Fitting an antibody Fv to an acyl carrier protein

The chemical problem at this site is how to cover a greasy helical patch that is surrounded by acidic side chains. Burying the patch is favorable, but burying a carboxylate without a partner is costly. The target is an acyl carrier protein from Streptosporangiaceae. All structures and binding outcomes here come from computer models, and none is measured.

Target: MPETDQKSFEILARTVHEVAGVPTAAIRRESLLVEDLGLDSLALVEVMYVLEERLNIAVPEESLADVKTVMDLLDLF

Starting Fv: VH: EVQLVESGGGLVQPGRSLRLSCAASGFTFSKNLMHWVRQAPGKGLEWVSGIHDKRIVIGYADSVKGRFTISRDNAKNSLYLQMNSLRAEDTALYYCAKEEFIPSSYGFIMDVWGQGTMVTVSS VL: DIQMTQSPSSVSASVGDRVTITCRATQGINNRLAWYQQKPGKAPKLLIYAASSLQSGVPSRFSGSGSGTDFTLTISSLQPEDFATYYCQQRYSSSYTFGGGTKVEIK

Here is the predicted structure of the unmutated complex.
Amino acid sequence: MPETDQKSFEILARTVHEVAGVPTAAIRRESLLVEDLGLDSLALVEVMYVLEERLNIAVPEESLADVKTVMDLLDLF
Amino acid sequence: EVQLVESGGGLVQPGRSLRLSCAASGFTFSKNLMHWVRQAPGKGLEWVSGIHDKRIVIGYADSVKGRFTISRDNAKNSLYLQMNSLRAEDTALYYCAKEEFIPSSYGFIMDVWGQGTMVTVSS
Amino acid sequence: DIQMTQSPSSVSASVGDRVTITCRATQGINNRLAWYQQKPGKAPKLLIYAASSLQSGVPSRFSGSGSGTDFTLTISSLQPEDFATYYCQQRYSSSYTFGGGTKVEIK
């Protein structure tokens, strides 16, 4: 669903901006969450909690181990 | 009701190890961030470490990094702190604390604390 | 790590007094600051979160203000049960840091 996927991306980008101050224009699907966006582990945890609430989806515990990019994070939802 | 009960404290010599446990009840443990906070006798509070409900370590205080390891077992509703290479300055009451996400405000609060377990490191 | 400087370290005050405690961060932490009360032999109790939001069950004589680097906890009319040590705590970075504490004593 391209429109649904784009909407999820926009919600994610807004959430990252609100939590960590990253300009939404700097956030790309291929962006590395830590290296490119500067999210430390606390910021990532906060982004996850807010996204689960905004998207009304619970992410399984084991899914986070291999999350490195914005796309990886989007794929959880 | 919501309870956190720490255990595993005691008197140990410098260089030795201890493992602290925190038993949780009355809430969905697997949905909460968990923390260890310590307080040396007559001193202030010092955050030690925290761990995400997905078992991602949030971090460690510089004073314990490389010596302490936080972990959790969500099936047993338990939080742990493995303390290696203990030093006299690690002497403190160790609290377990729960951090809750508040959906209405998107806020995070460290709202429930245990009673603490005392660790004394002395020759 | 973000350091939190809390002042004063202690205050002697009478019942009914207005008590003000300050906390300063070494860098901006937005509103990500909490205040705790701790009585002897007890675990800390959350009073204020997000700099100014009153936790449920906390008396309205407690209030918090500030953002960025400078924060204040105010007790508008000190009561006998308010004898305690008060701590600020930042929750902005991956190393949660507490202030050094302020002991409130009656006299």
């Amino acid at each position: 669903m391209p429109e649904t996927d784009q909407k999820s991306f926009e919600i994610l980008a807004r959430t990252v901006h609100e939590v960590a101050g990253v300009p939404t224009a700097a956030i790309r699907r291929e962006s590395l969450l830590v290296e490119d966006l500067g999210l430390d582990s606390l910021a990532l945890v906060e982004v996850m909690y807010v996204l689960e609430e905004r998207l009304n989806i619970a992410v399984p515990e084991e899914s986070l181990a291999d999350v490195k990019t914005v796309m990886d994070l989007l794929d959880l939802f | 009701e919501v309870q956190l009960v720490e255990s595993g404290g005691g008197l140990v010599q410098p260089g030795r190890s201890l493992r602290l446990s925190c038993a949780a009840s009355g809430f969905t443990f697997s949905k909460n961030l968990m923390h260890w906070v310590r307080q040396a006798p007559g001193k202030g509070l010092e955050w030690v470490s925290g761990i995400h409900d997905k078992r991602i370590v949030i971090g460690y205080a510089d004073s314990v990094k490389g010596r302490f390891t936080i972990s959790r077992d969500n099936a047993k509703n338990s939080l742990y702190l493995q303390m290696n290479s203990l030093r006299a300055e690690d002497t403190a009451l160790y609290y377990c604390a729960k951090e809750e996400f508040i959906p209405s405000s998107y806020g995070f609060i460290m709202d429930v604390w245990g009673q603490g377990t005392m660790v004394t490191v002395s020759s | 790590d973000i350091q939190m400087t809390q002042s004063p370290s202690s205050v002697s005050a009478s019942v009914g007094d207005r008590v003000t405690i300050t906390c300063r961060a070494t860098q901006g932490i937005n509103n990500r600051l909490a205040w705790y009360q701790q009585k002897p032999g007890k675990a800390p109790k959350l009073l204020i979160y997000a700099a100014s939001s009153l936790q449920s069950g906390v008396p309205s004589r407690f209030s918090g203000s500030g953002s960025g680097t400078d924060f204040t906890l105010t007790i508008s009319s000190l009561q006998p049960e308010d004898f305690a040590t008060y701590y600020c705590q930042q929750r902005y970075s991956s190393s949660y840091t507490f202030g050094g504490g302020t002991k409130v004593e009656i006299k």

I mark antibody residues H: for heavy or L: for light, and residues without a prefix belong to the target. Numbering is sequential along each chain.

At the start, H:Leu33, H:Phe101 and H:Phe108 gather around Tyr49, while L:Arg32 and L:Arg91 pair with Glu46. Each step mutates the parent, meaning the best design so far.

Step 1. Given H:D53V and H:F101V, the model expects greatly diminished binding. In the parent, H:Asp53 in CDR-H2 hydrogen bonds to Tyr49, and H:Phe101 in CDR-H3 lies against Tyr49, Val50 and Glu53. The variant cannot be placed reliably. Valine offers neither the hydrogen bond nor the ring's reach, so either mutation could be responsible.

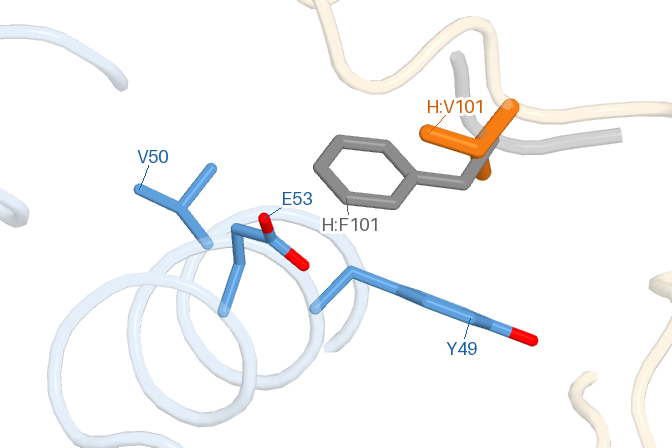
H:F101V is overlaid on the parent's pose near Tyr49, Val50 and Glu53, with the old side chain gray, the new one orange and target residues blue. The close-ups each come from a single predicted structure, whose polar contacts are dashed; a bond that most other predictions lack is treated as absent in the text.

Step 2. Here H:R55K with L:S94A sharply lowers predicted binding. H:Arg55 in CDR-H2 forms a salt bridge with Glu61 in the parent, and L:Ser94 in CDR-L3 hydrogen bonds to Asp40. Lysine keeps the charge without the flat guanidinium, and alanine drops the hydroxyl. With no dependable structure, the cause stays open.

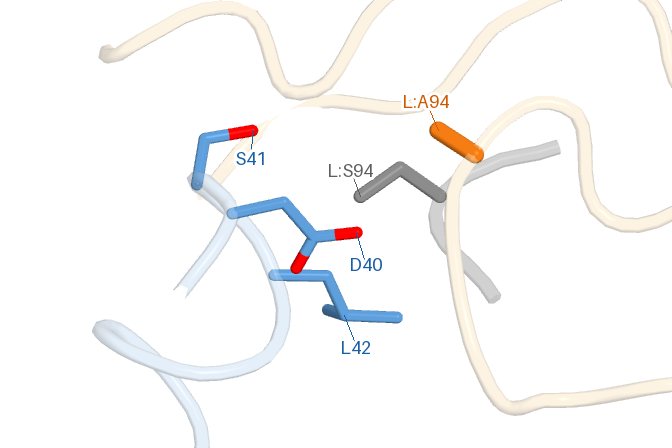
L:S94A is shown beside Asp40, Ser41 and Leu42.

Step 3. Predicted affinity for the H:H52F, H:K54Y variant goes up a great deal, and it becomes the parent. Histidine at this CDR-H2 position touches only Val45, whereas phenylalanine also reaches Met48, Tyr49 and Glu61. H:Lys54 gives up its Glu52 salt bridge, and the tyrosine finds no lasting partner. Nearby, H:Arg55 switches from Glu61 to Asp66. Fuller burial of the hydrophobic patch is the likely benefit, although the mutations are not tested separately.

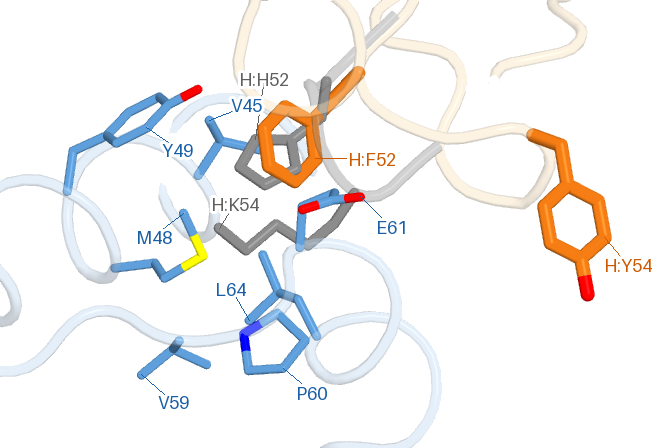
H:H52F and H:K54Y appear with Val45, Met48, Tyr49, Glu61 and Leu64.

Step 4. With H:I56R and H:I58L, the model expects much weaker binding. In the parent's CDR-H2, H:Ile56 rests on Leu64 and Ala65, and H:Ile58 on Ser41 and Leu42. The variant's placement is uncertain, but a charge facing nonpolar residues is a plausible liability, as is leucine's different branching.

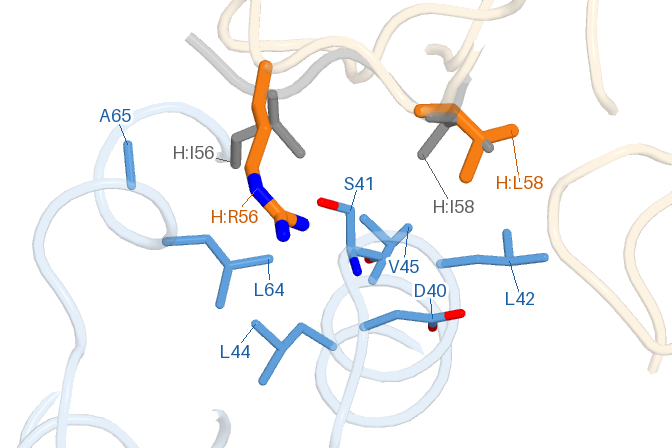
H:I56R and H:I58L are overlaid on the parent's pose near Ser41, Leu42, Leu64 and Ala65.

Step 5. H:R55Y alone lowers modelled binding steeply. The arginine hydrogen bonds to the Glu62 backbone, leans on Ala65 and pairs with Asp66, while tyrosine holds no consistent contact. H:Asp53 also leaves Glu62, and H:Ile56 leaves Ala65. A neutral ring seems a poor substitute for a flexible cation along this acidic edge.

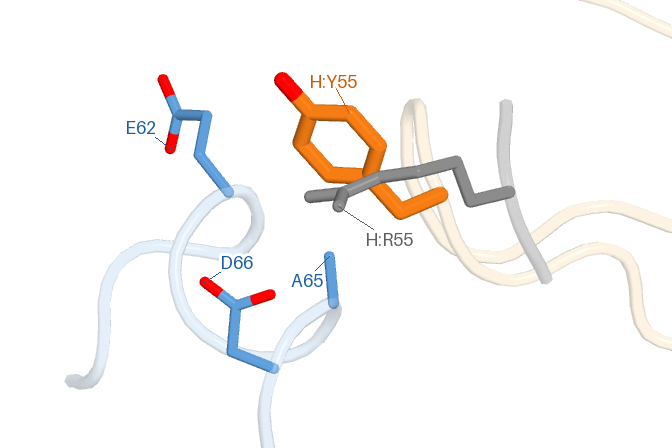
H:R55Y is shown with Glu62, Ala65 and Asp66.

Step 6. Predicted affinity for H:D53Y stays about the same, so the parent is kept. The aspartate sits against Glu62, and the tyrosine only grazes Glu61. H:Tyr54 now reaches Glu61, Leu64 and the Val59 backbone, while H:Arg55 loses Ala65 and Asp66 and H:Ile56 loses Leu64. The gains and losses may simply cancel.

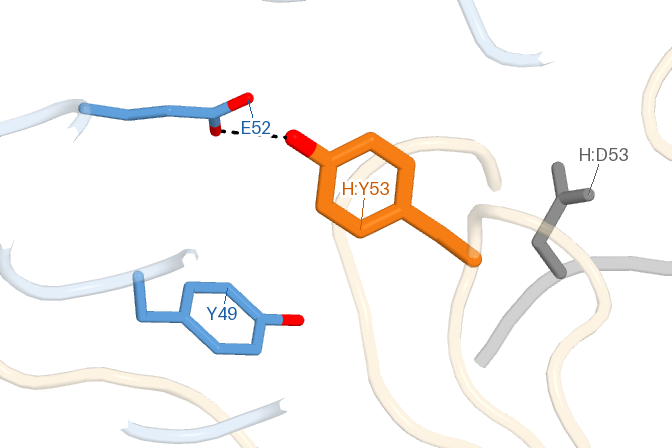
H:D53Y appears near Tyr49 and Glu52, with the parent overlaid on the new pose.

Step 7. Given H:D53N and H:Y106R, the model expects diminished binding. Asparagine trades the Glu62 contact for a brush with Glu61. In CDR-H3, H:Tyr106 covers Glu18, Val19 and Val50. Arginine stays on Glu18 and adds a salt bridge to Glu46, but leaves both valines. H:Arg55 also loses Asp66, so the new ion pair apparently fails to repay what is given up.

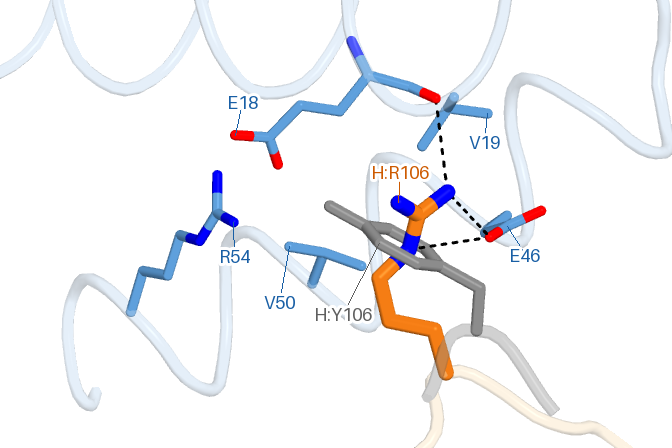
H:Y106R is shown among Glu18, Val19, Glu46, Val50 and Arg54.

Step 8. Here H:I56V with H:S104Y greatly lowers computed binding. Valine, one carbon shorter, keeps Ala65 but no longer reaches Leu64. H:Ser104 in CDR-H3 only skims Glu53, and tyrosine settles on nothing. Lost hydrophobic contact, awkward bulk in the loop, or both could explain it.

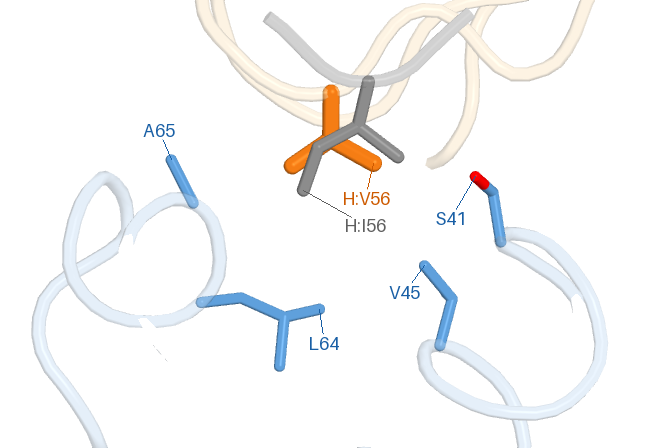
H:I56V appears with Ser41, Val45, Leu64 and Ala65.

Step 9. Predicted affinity for the H:S30N, L:S94N variant goes up, and both mutations are carried forward. In CDR-H1, H:Asn30 hydrogen bonds to Glu61 just as serine does. L:Asn94 replaces the hydrogen bond to Asp40 with bonds to Ser41 and the Leu42 backbone, while still resting against Asp40. The longer amide may suit the start of this helix better, though H:Asn30 could contribute too.

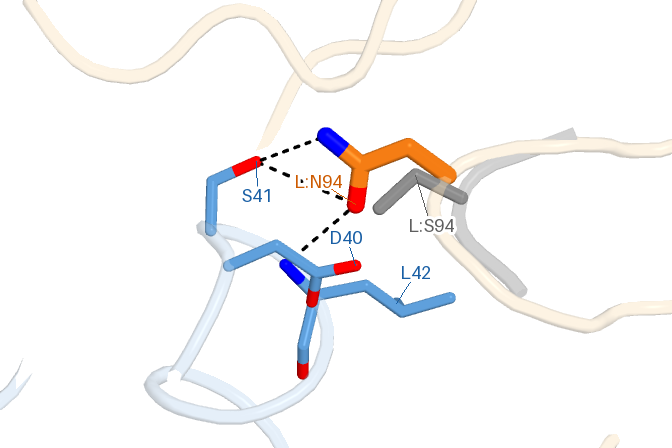
L:S94N is shown beside Asp40, Ser41 and Leu42.

Step 10. With H:F101Q and L:Y96L, the model expects far poorer binding. The parent's H:Phe101 covers Tyr49 and Val50, and L:Tyr96 in CDR-L3 covers Leu42. No trustworthy complex emerges for the variant. Taking these rings off largely nonpolar surface is presumably too costly.

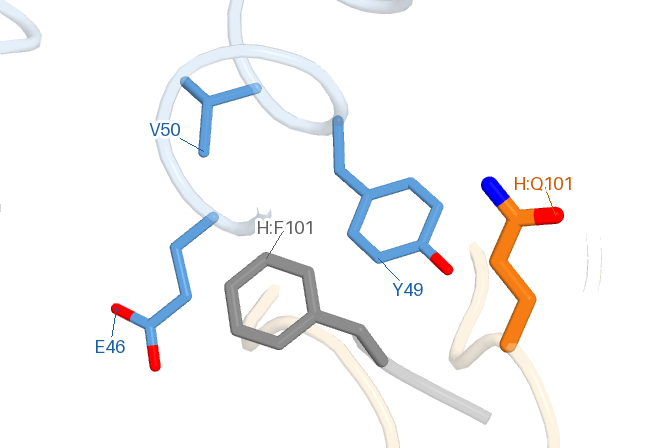
H:F101Q is overlaid on the parent's pose near Glu46, Tyr49 and Val50.

Step 11. H:F52P with H:I56L lowers predicted binding drastically. H:Phe52 spans Val45, Met48, Tyr49, Glu61 and Leu64 in the parent, with H:Ile56 alongside on Leu64 and Ala65. The new contacts cannot be read with confidence. Proline removes the ring and constrains the backbone, and leucine reshapes the neighboring surface, so both are suspects.

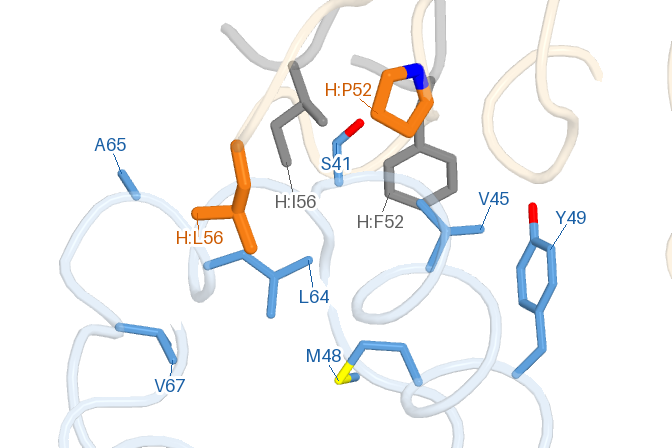
H:F52P and H:I56L appear with Val45, Met48, Tyr49, Leu64 and Ala65.

Step 12. Predicted affinity for H:I56P goes far down. The model finds no convincing arrangement once the isoleucine on Leu64 and Ala65 is replaced. This isolates the position, but it cannot distinguish lost packing from a loop distorted by proline.

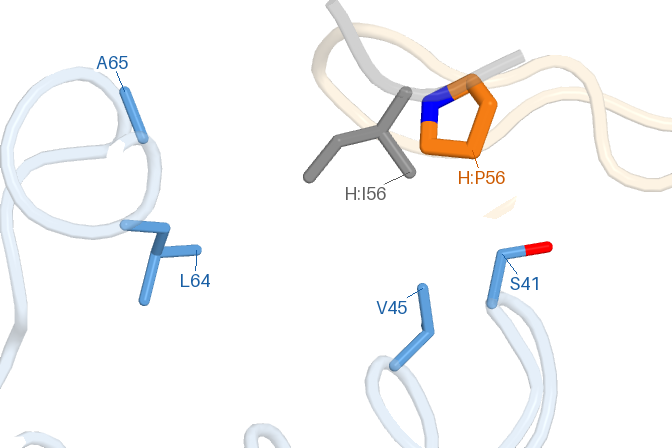
H:I56P is shown with Ser41, Val45, Leu64 and Ala65.

Step 13. Given H:R55Y and H:P103S, the model expects severely diminished binding. Tyrosine again fails to take over arginine's hold on Glu62, Ala65 and Asp66. In CDR-H3, proline sits against Glu53, which serine hardly reaches. H:Asn30 also loses Glu61, and H:Lys31 loses the Val59 backbone. Step 5 suggests that H:R55Y would be enough to cause a large drop.

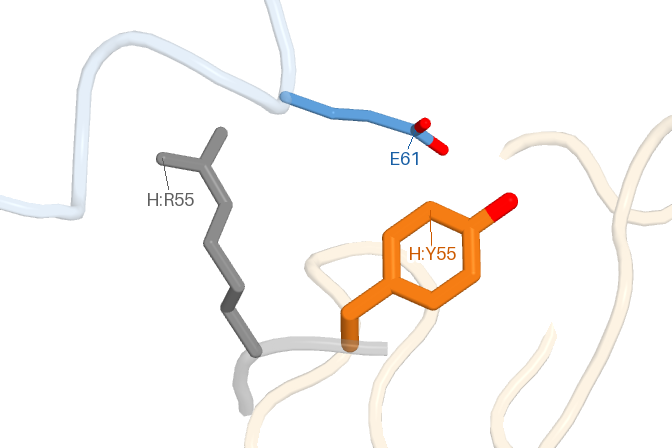
H:R55Y appears near Glu61, with the parent overlaid on the new pose.

Step 14. Here H:P103I with H:Y106A strongly lowers modelled binding. Isoleucine keeps proline's Glu53 contact and adds Val50, while alanine loses the tyrosine's contact with that valine. Removing the large ring may leave a gap, or removing proline may loosen CDR-H3. The contacts alone do not explain so large a fall.

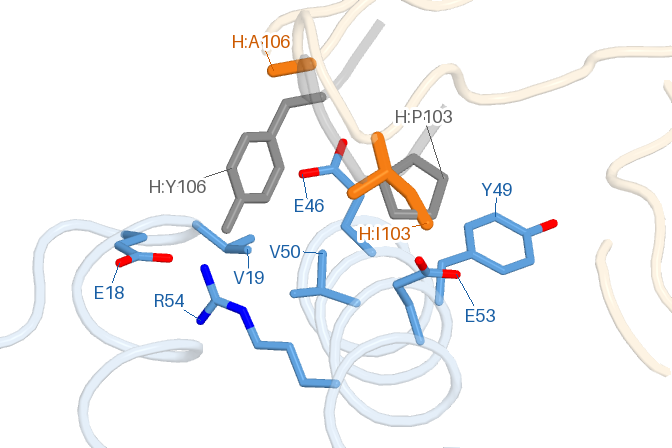
H:Y106A and H:P103I are shown with Tyr49, Val50, Glu53 and Arg54.

Step 15. Predicted affinity for L:Y92H goes up, making it the new parent. The CDR-L3 tyrosine has no stable target contact, and histidine only brushes Leu42. Elsewhere, the H:Val57 backbone gains a hydrogen bond to Ser41, L:Arg32 gains one to the Val19 backbone, and H:Tyr106 leaves Val50. The benefit looks indirect, perhaps because a smaller ring lets the loops settle differently.

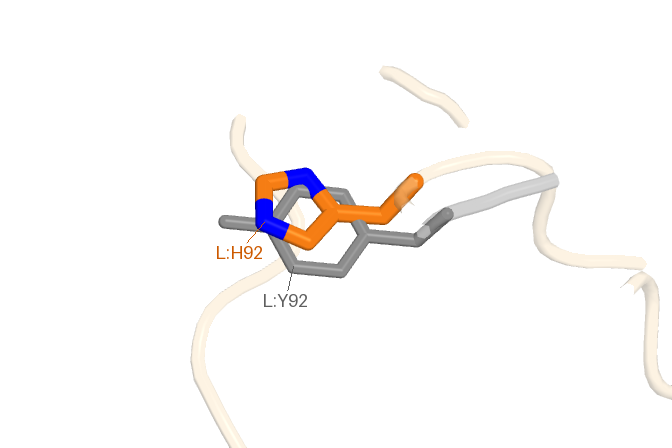
L:Y92H is shown with no target residue close enough to draw.

Step 16. With H:D53A, the model expects much weaker binding. The parent's aspartate lies near Glu61, so removing it might seem to relieve repulsion. Instead the Fv docks differently, with alanine against Leu42. Since tyrosine is tolerated in an earlier parent, the charge itself is probably not essential, and alanine may be too small to maintain the arrangement.

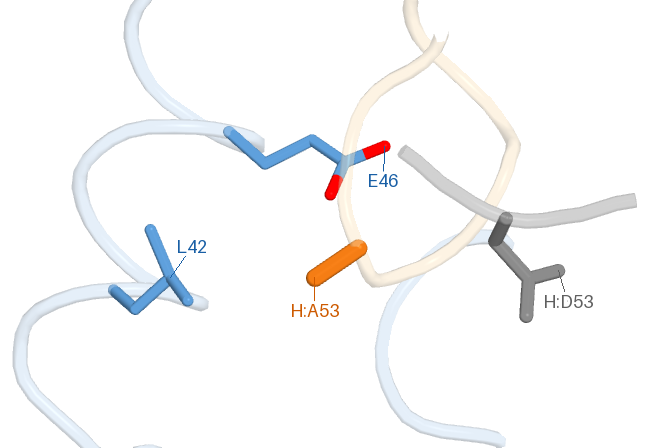
H:D53A appears near Leu42 and Glu46, with the parent overlaid on the new pose.

The best design is the one from step 15, carrying H:S30N, H:H52F, H:K54Y, L:Y92H and L:S94N. Its interface is modelled with confidence, and its predicted binding is far better than the starting Fv's.

Final Fv: VH: EVQLVESGGGLVQPGRSLRLSCAASGFTFNKNLMHWVRQAPGKGLEWVSGIFDYRIVIGYADSVKGRFTISRDNAKNSLYLQMNSLRAEDTALYYCAKEEFIPSSYGFIMDVWGQGTMVTVSS VL: DIQMTQSPSSVSASVGDRVTITCRATQGINNRLAWYQQKPGKAPKLLIYAASSLQSGVPSRFSGSGSGTDFTLTISSLQPEDFATYYCQQRHSNSYTFGGGTKVEIK

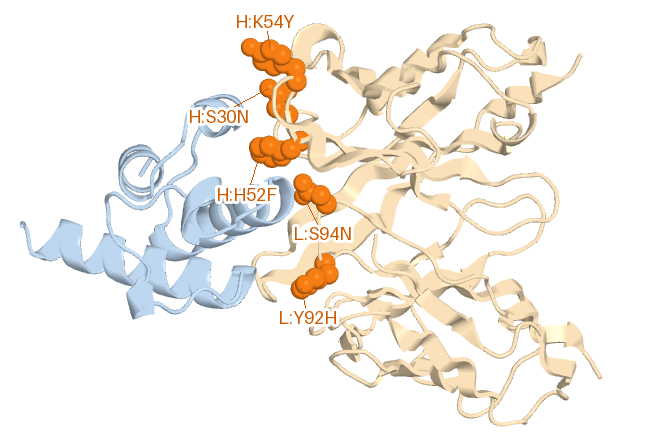
The final complex has the target in pale blue, the binder in pale orange and the side chains that differ from the start as orange spheres.

For this target, the predictions favor an aromatic center, with H:Phe52 over Val45, Met48 and Tyr49, and H:Phe101 and H:Phe108 also meeting Tyr49. Beside it, H:Ile56 covers Leu64 and Ala65, while H:Ile58 and L:Tyr96 cover Leu42. Around the rim they favor cations facing the acids: H:Arg55 at Asp66, H:Lys31 at Glu52, and L:Arg32 and L:Arg91 at Glu46. Amides at H:30 and L:94 supply hydrogen bonds, and histidine is preferred to tyrosine at L:92.

The clearest things to avoid, by these predictions, are tyrosine at H:55, proline at H:56 and alanine at H:53. Removing the rings at H:52, H:101, H:106 or L:96, or even swapping H:Ile56 conservatively, also looks unfavorable, though that evidence comes from paired mutations.